The starting design was a 78-residue helical minibinder that laid its second and fourth helices against a largely helical target, an NHLP leader peptide family natural product from Nitrospinaceae. The structures and outcomes described here were all computed from models of the interface, not measured.

Target sequence: MKNKRKEELNGKWKQVATKAVTDDDFRKKLAKNPLTVMKEFELELPEGIEARLEAGYEIKLFTQPEASEELQEEVKWWKIRVDMIREFGQDDKVEAGTIAAPETEEGV

Starting binder sequence: SRRNRRRRVREFRRLKRNIEERVRENKNGSLEEGRKIMREVFRELRDLKASAEFREEVSTEDIADLLDELFDYLDEFD

A model of the two together, with the target as the first chain:
Amino acid sequence: MKNKRKEELNGKWKQVATKAVTDDDFRKKLAKNPLTVMKEFELELPEGIEARLEAGYEIKLFTQPEASEELQEEVKWWKIRVDMIREFGQDDKVEAGTIAAPETEEGV
Amino acid sequence: SRRNRRRRVREFRRLKRNIEERVRENKNGSLEEGRKIMREVFRELRDLKASAEFREEVSTEDIADLLDELFDYLDEFD
């Protein structure tokens, strides 16, 4: 992925991620409609990266096998962030009686 | 109070040190472990942000810079 492209993506994502920490309503909206909300921050999937909505509201991202190395690297950038958005929303779904919070390293 | 504000600053500094140590310890680890670190940091930042004293002492910019560092770290995994 080209350095200029990565800098542009990171800048827009920084705004999204920071707002997700500081604004609970935004975080819930983001988790519900990740790609739509990200588009409001000018974060759109480039041509050649496809998204499929799967059971359980999972978004799978993929490219064709013959896609350029640059595009294959960019899809990794997107996968990390789309996956983290879903996890951010799940923290609000942990209620009494269904608590299944993953065990973390026992640090804090 | 002044004591509470100082405690919140120490908590944020402690969070940053803990993150740096965990990132270093997971340098040869996995993306899954890195995501665990990120999830824990995100949760702790939300809990700290609920405090008025934290919001007075730790800027949104400080939070953004920390998150930027963490996603840069996650991007290093293949």
């Amino acid at each position: 992925m080209k350095n200029k492209r990565k800098e542009e993506l990171n800048g827009k994502w920084k705004q999204v991620a920071t707002k997700a920490v500081t604004d609970d309503d935004f975080r819930k909206k983001l988790a519900k409609n990740p790609l739509t909300v990200m588009k409001e921050f000018e974060l759109e999937l480039p041509e050649g990266i496809e998204a499929r909505l799967e059971a359980g509201y999972e978004i799978k991202l993929f490219t064709q096998p013959e896609a350029s190395e640059e595009l294959q690297e960019e899809v990794k950038w997107w996968k990390i962030r789309v996956d983290m958005i879903r996890e951010f929303g799940q923290d609000d779904k942990v209620e009494a009686g269904t608590i299944a919070a993953p065990e973390t390293e026992e640090g804090v | 109070s002044r004591r509470n504000r100082r405690r919140r600053v120490r908590e944020f500094r402690r969070l940053k040190r803990n993150i740096e140590e965990r990132v270093r310890e997971n340098k040869n680890g996995s993306l899954e472990e890195g995501r665990k670190i990120m999830r824990e940091v995100f949760r702790e930042l939300r809990d700290l942000k609920a405090s008025a004293e934290f919001r007075e002492e730790v800027s949104t910019e400080d939070i953004a810079d920390l998150l930027d560092e963490l996603f840069d770290y996650l991007d290093e995994f293949d």

On binder helix 2, Met38, Phe42 and Leu45 covered a hydrophobic patch formed by the target's Val21, Met84 and Phe88, while a row of arginines paired with the target's Asp83, Glu87, Asp91 and Asp92. On helix 4, Leu67 lay against the target's Ala17, Thr18 and Val21, and Phe71 sat among its Trp13, Ile80, Arg81 and Met84. Binder Asp65 formed a salt bridge with target Lys14, and binder Asp75 with target Lys6 and Arg81.

The first mutant changed binder glutamates 21 and 40 to arginine, phenylalanine 42 to isoleucine and alanine 64 to glycine. Computed binding stayed about level. Neither arginine engaged the target. Ile42 kept the target's Phe88 but lost its Ala20, Val21 and Arg27, and Gly64 drew back from its Lys14 and Thr18. The starting design remained the current lead.

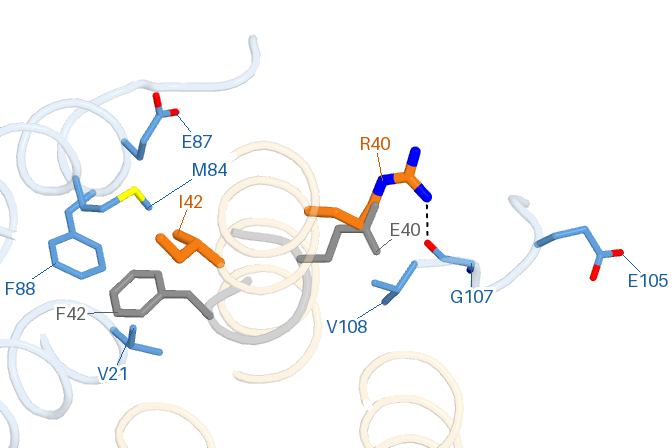
Phenylalanine 42 to isoleucine and glutamate 40 to arginine near target Val21, Met84, Glu87 and Phe88, with old side chains gray, new ones orange and target residues blue. Dashes in these pictures mark polar contacts in a single prediction; the text counts only contacts that most of the models share.

Swapping phenylalanine 42 to methionine alone was predicted to be tolerated, without gain, and was not kept. The flexible side chain held the target's Val21 and Phe88 and traded its Ala20 and Arg27 for Met84. This patch apparently did not require an aromatic ring.

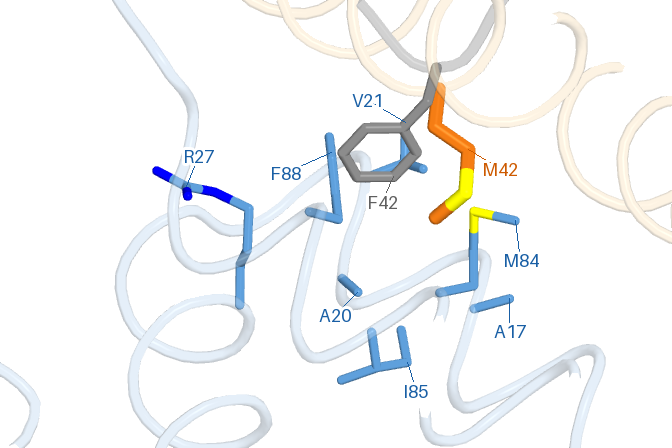
Phenylalanine 42 to methionine amid target Val21, Arg27, Met84 and Phe88.

Changing lysine 49 to alanine on helix 2 gave a better predicted binder, which became the current lead. The lysine had leaned on the target's Thr22, whereas alanine only grazed Val21 and Thr22, and binder Met38 gained target Phe88. Removing a long, charged side chain with no acidic partner may have let the helix settle more comfortably.

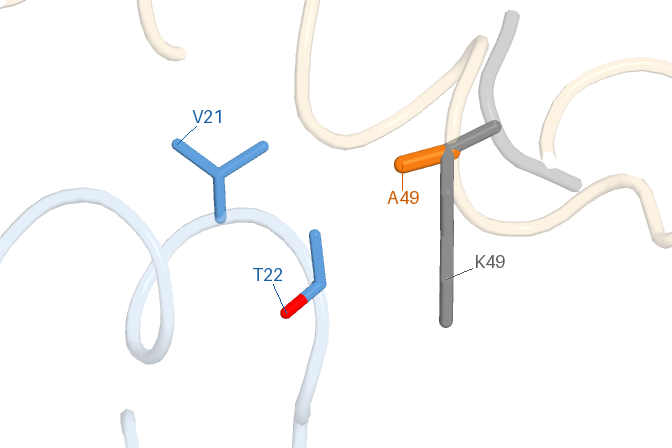
Lysine 49 to alanine beside target Val21 and Thr22.

The next mutant combined methionine 38 to glycine, arginine 46 to lysine, aspartate 68 to leucine and leucine 74 to lysine. It was strongly disfavored by the calculation. Gly38 gave up most of the contact with the target's Met84 and Phe88, and Lys74 put a charge against its hydrophobic Ile80; either could have been costly. Lys46 switched its salt bridge from target Asp91 to Asp92, and Leu68 added target Asn10.

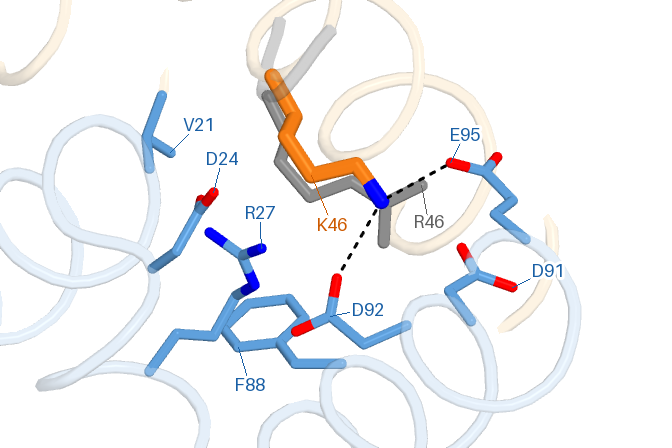
Arginine 46 to lysine near target Arg27, Asp91 and Asp92.

With aspartate 75 changed to glycine, computed binding fell sharply. The salt bridges to the target's Lys6 and Arg81 vanished, and binder Phe71 slid from the target's Ile80, Arg81 and Met84 toward its Lys14 and Ala17. The aspartate seemed to anchor this end of helix 4.

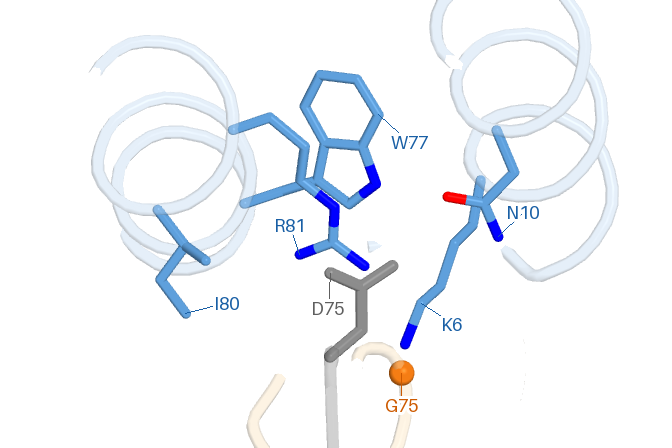
Aspartate 75 to glycine facing target Lys6 and Arg81.

Aspartate 75 to glutamate was also predicted to be very damaging. Glutamate kept the salt bridges to target Lys6 and Arg81 and added contact with Ile80, while target Thr18 passed from binder Ala64 to Thr60. These contacts do not explain so large a loss; perhaps the extra methylene made the same pairing strained.

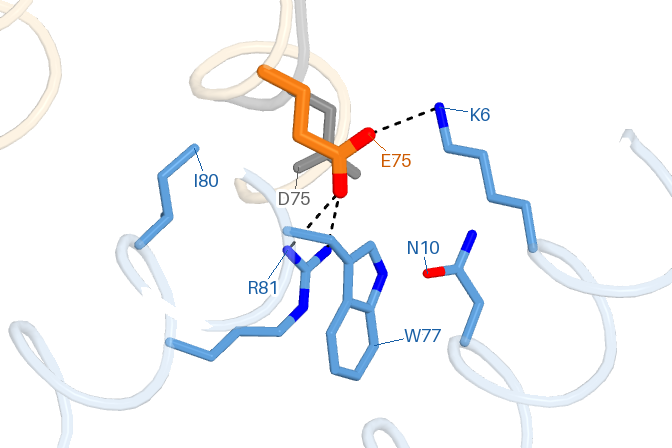
Aspartate 75 to glutamate beside target Lys6, Ile80 and Arg81.

For arginine 35 to valine, isoleucine 63 to tyrosine, alanine 64 to glutamate and leucine 67 to tyrosine together, the predicted effect was strongly negative. Val35 lost the salt bridge to target Asp83. The tyrosines spread across the target helix from Lys14 to Thr22, Glu64 formed no salt bridge, and binder Asp68 replaced Asp65 as the partner of target Lys14. Crowding along helix 4 was plausible, though no swap could be singled out.

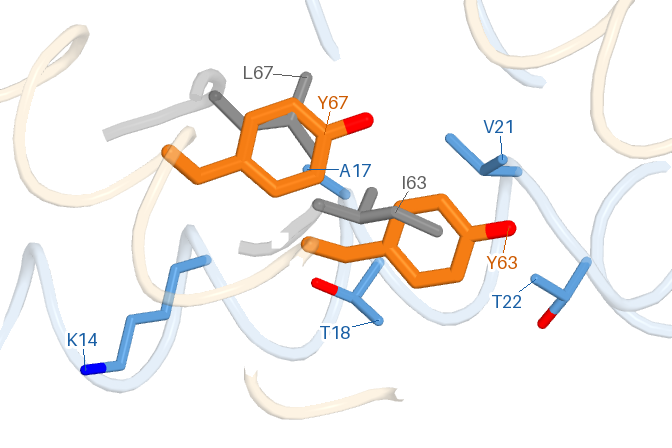
Leucine 67 and isoleucine 63 to tyrosine along target Lys14, Ala17, Thr18, Val21 and Thr22.

Arginine 39 to leucine left computed binding essentially unchanged and was not adopted. The salt bridge to target Glu87 gave way to nonpolar contact with Met84, Glu87 and Phe88, and binder Arg43 paired with target Asp91. Hydrophobic packing apparently made up for the lost charge pair.

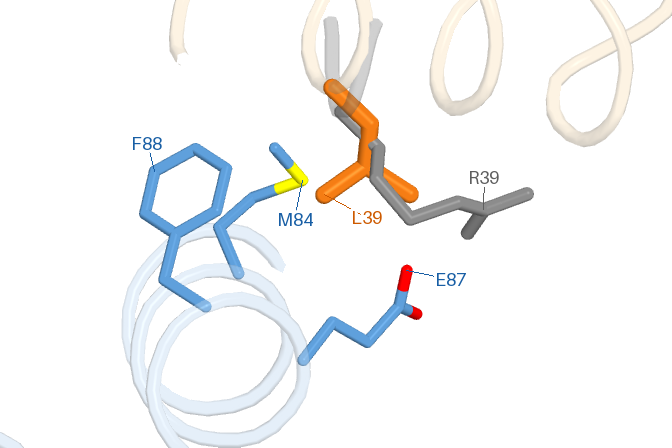
Arginine 39 to leucine against target Met84, Glu87 and Phe88.

Alanine 64 to glutamate, leucine 67 to phenylalanine, phenylalanine 71 to tyrosine and aspartate 75 to serine together made a poorer predicted binder. Phe67 reached the target's Trp13 and Val21, but Tyr71 left the hydrophobic pocket and touched only target Asn10, possibly because its hydroxyl was hard to bury. Ser75 could not sustain the salt bridges to target Lys6 and Arg81, so the loss had more than one likely source.

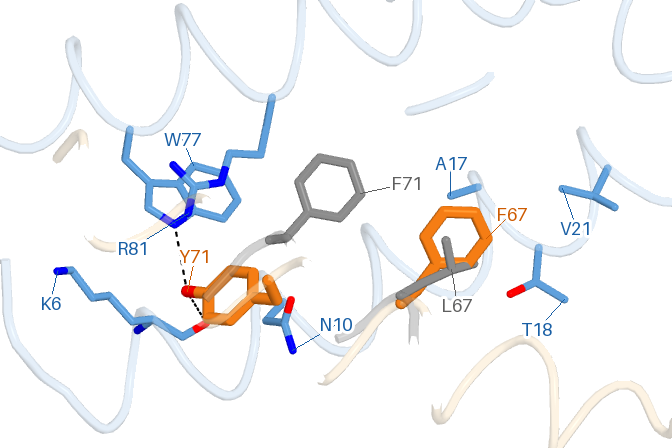
Phenylalanine 71 to tyrosine and leucine 67 to phenylalanine near target Asn10, Ala17, Val21 and Arg81.

Another mutant carried phenylalanine 12 to leucine, arginine 46 to alanine, alanine 64 to glycine and aspartate 75 to glutamate. Computed binding dropped steeply. Position 12 lay away from the interface, Gly64 loosened its contacts, and Ala46 exchanged the target's Arg27 and Asp91 for Val21. Since Glu75 had been very damaging alone, it may have accounted for the result.

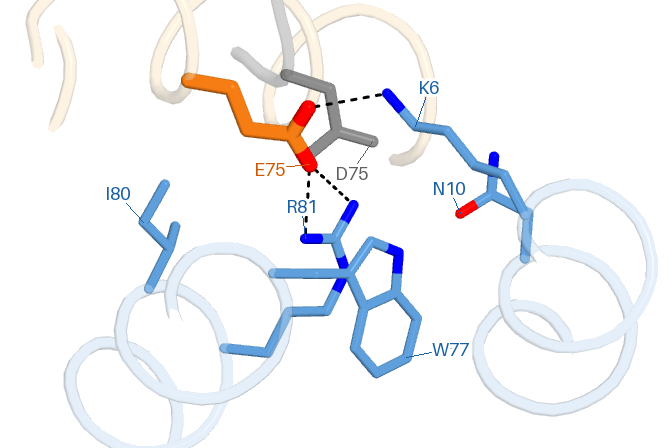
Aspartate 75 to glutamate near target Lys6, Trp77, Ile80 and Arg81.

The calculation heavily disfavored threonine 60 to histidine, alanine 64 to tyrosine, phenylalanine 71 to methionine and aspartate 75 to glutamate in combination. His60 met target Thr18 as Tyr64 lost it, and Met71 kept only the target's Arg81 and Met84, releasing Trp13, Ile80 and Phe88. The pocket looked underfilled, but Glu75 again obscured what the other swaps did.

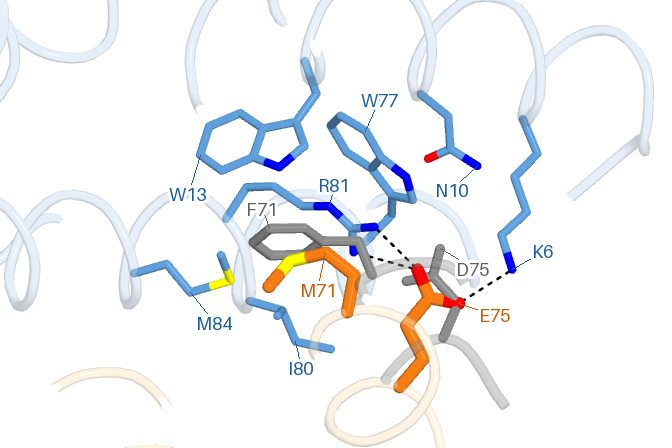
Phenylalanine 71 to methionine and aspartate 75 to glutamate among target Lys6, Trp13, Arg81 and Met84.

Phenylalanine 42 to isoleucine, serine 51 to isoleucine, glutamate 61 to aspartate and aspartate 68 to methionine had a neutral predicted effect and were set aside. Ile42 retreated to the target's Glu87 and Phe88, while Met68 extended from its Lys14 to Asn10 and Trp13. Positions 51 and 61 made no lasting contact.

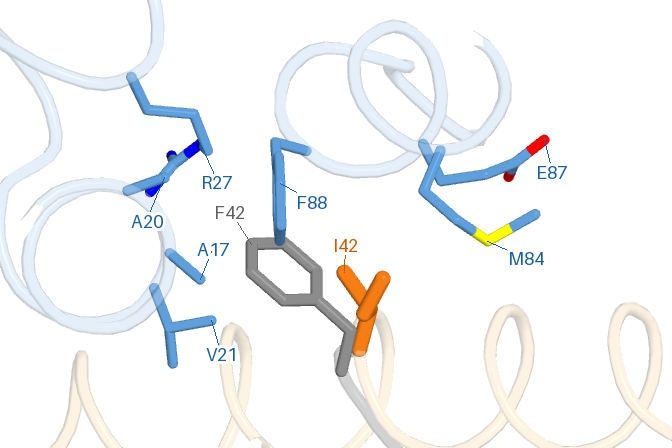
Phenylalanine 42 to isoleucine near target Val21, Arg27, Glu87 and Phe88.

Turning aspartate 75 to tyrosine produced a much poorer predicted binder. The ring lay against the target's Met1, Lys6, Trp77 and Ile80 but could form no salt bridge. Taken with glycine and glutamate, this suggested that the site wanted both a negative charge and a short reach.

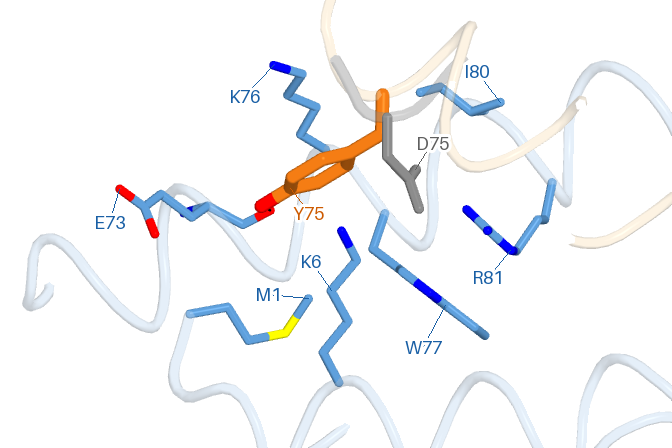
Aspartate 75 to tyrosine among target Met1, Lys6, Trp77, Ile80 and Arg81.

When arginine 39 to leucine, phenylalanine 42 to methionine, threonine 60 to aspartate and alanine 64 to glycine were combined, computed binding went up. This mutant became the current lead, retaining Ala49. Leu39 and Met42 both covered the target's Met84 and Phe88, and binder Arg43 and Arg46 also closed on Phe88. Asp60 settled against target Thr18, while Gly64 barely reached the surface. Leu39 and Met42 had each been neutral alone, so the gain may have come from their cooperation, from helix 4, or both.

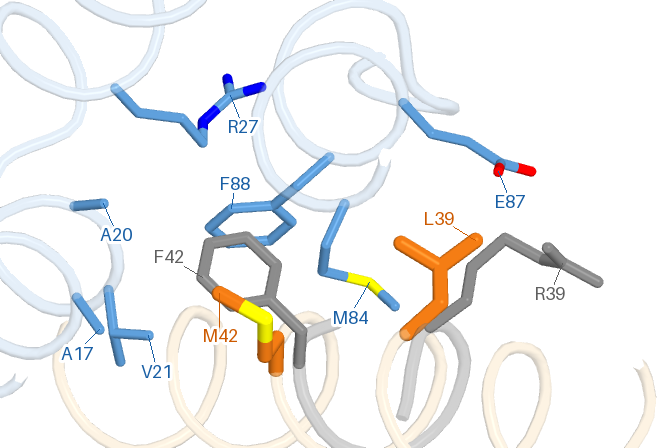
Phenylalanine 42 to methionine and arginine 39 to leucine over target Val21, Met84, Glu87 and Phe88.

On that background, arginine 43 to glutamine, isoleucine 63 to lysine, glycine 64 to leucine and aspartate 65 to asparagine were predicted to be damaging. The two amides forfeited salt bridges to the target's Asp92 and Lys14, Lys63 left its Thr18, and Leu64 gained no real contact. The whole binder shifted, with its Leu67 losing target Ala17 and its Phe71 losing target Trp13, so the cause could not be localized.

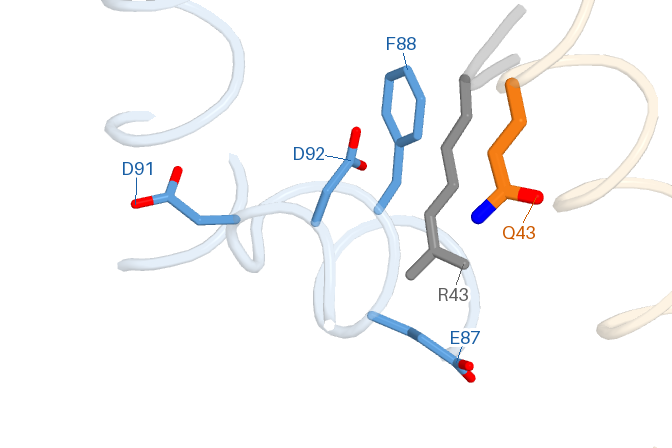
Arginine 43 to glutamine near target Phe88, Asp91 and Asp92.

Aspartate 68 to methionine by itself made little difference to computed binding, and the current lead stood. Where aspartate had just brushed target Asn10, methionine lay across Asn10, Trp13 and Lys14. This partly polar edge seemed to offer little reward for extra hydrophobic surface.

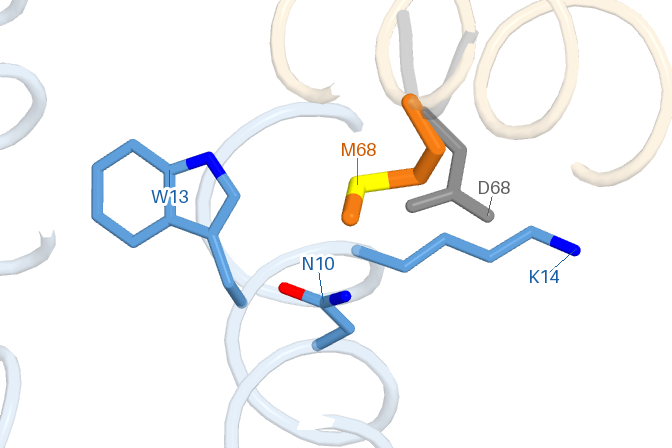
Aspartate 68 to methionine beside target Asn10, Trp13 and Lys14.

At the binder's C-terminus, aspartate 78 to asparagine was neither favored nor disfavored, and was not retained. The amide sat closer to target Lys76, but the aspartate had formed no salt bridge there, so there was probably little to lose or gain.

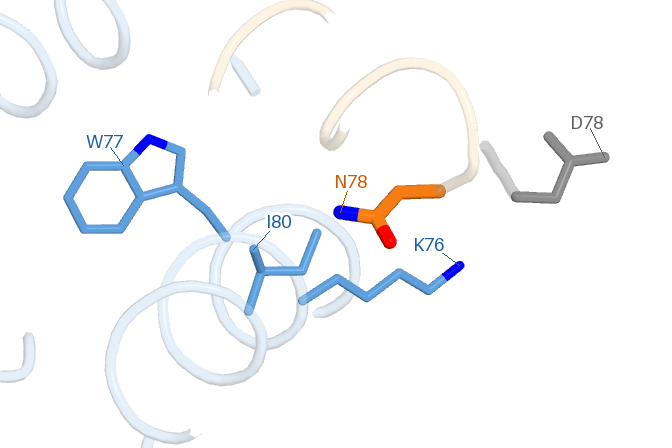
Aspartate 78 to asparagine near target Lys76, Trp77 and Ile80.

Glutamate 21 to arginine alone was predicted to be tolerated, leaving the current lead in place. Neither side chain on binder helix 1 engaged the target, which presumably explained why reversing the charge mattered so little.

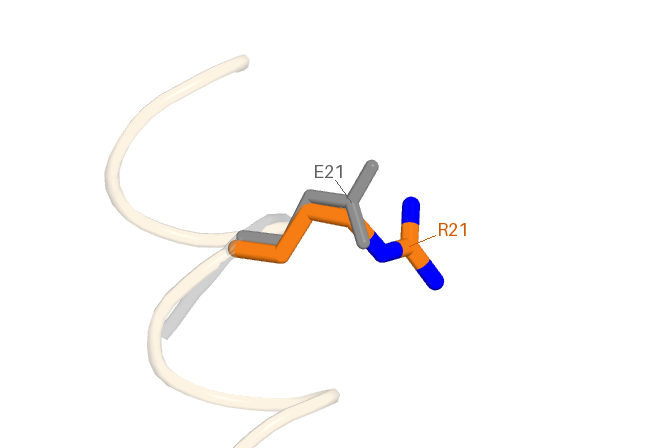
Glutamate 21 to arginine, with no target residue close enough to draw.

With arginine 35 to lysine, glutamate 61 to valine, glycine 64 to alanine and aspartate 68 to asparagine, computed binding again held steady. Lys35 stayed against target Met84 and moved its salt bridge from Glu87 to Asp83. Ala64 regained target Lys14, Val61 and Asn68 made little or no contact, and binder Met42 lost target Met84. Glycine at 64 therefore did not appear essential.

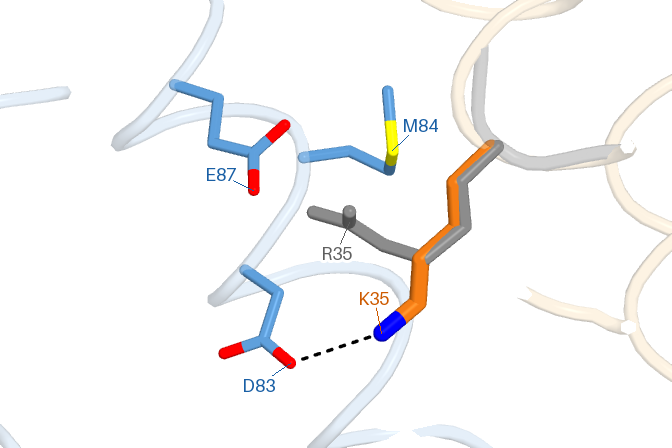
Arginine 35 to lysine near target Asp83, Met84 and Glu87.

The best design overall carried lysine 49 to alanine, arginine 39 to leucine, phenylalanine 42 to methionine, threonine 60 to aspartate and alanine 64 to glycine. It was a far better predicted binder than the start, with a confidently modelled interface.

Final binder sequence: SRRNRRRRVREFRRLKRNIEERVRENKNGSLEEGRKIMLEVMRELRDLAASAEFREEVSDEDIGDLLDELFDYLDEFD

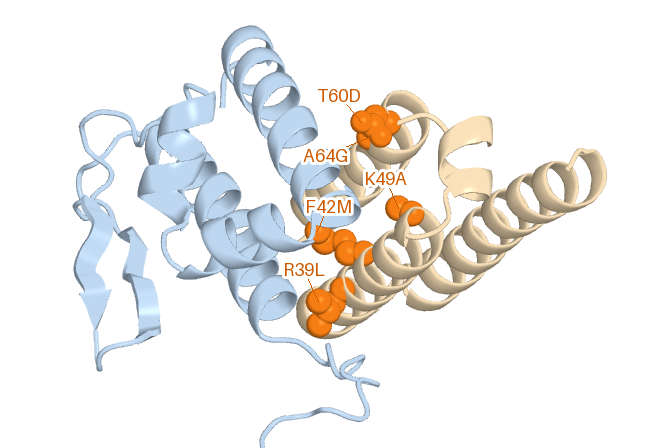
The final complex, with the target pale blue, the binder pale orange and side chains that differ from the start as orange spheres.

For this target, the predictions favored two hydrophobic contact areas edged by salt bridges. On binder helix 2, Met38, Leu39, Met42 and Leu45 covered the target's Val21, Met84 and Phe88, with some freedom of shape at 42. Basic residues at 35 and 43 suited the target's neighboring acids, and alanine was preferred to lysine at 49, opposite target Thr22.

On binder helix 4, the clearest preference was for aspartate at 75, paired with target Lys6 and Arg81; even glutamate was strongly disfavored. The best models also kept Phe71 in the pocket by target Trp13 and Met84, Leu67 and Leu74 on nonpolar surface, Asp65 against target Lys14, and glycine or alanine at 64. Bulky residues at 63, 64 and 67, replacements for Phe71, glycine at 38 and lysine at 74 appeared only in poorer predicted binders, though always alongside other swaps, so they are best avoided provisionally. Changes at binder positions 21, 68 and 78 offered no computed advantage on their own.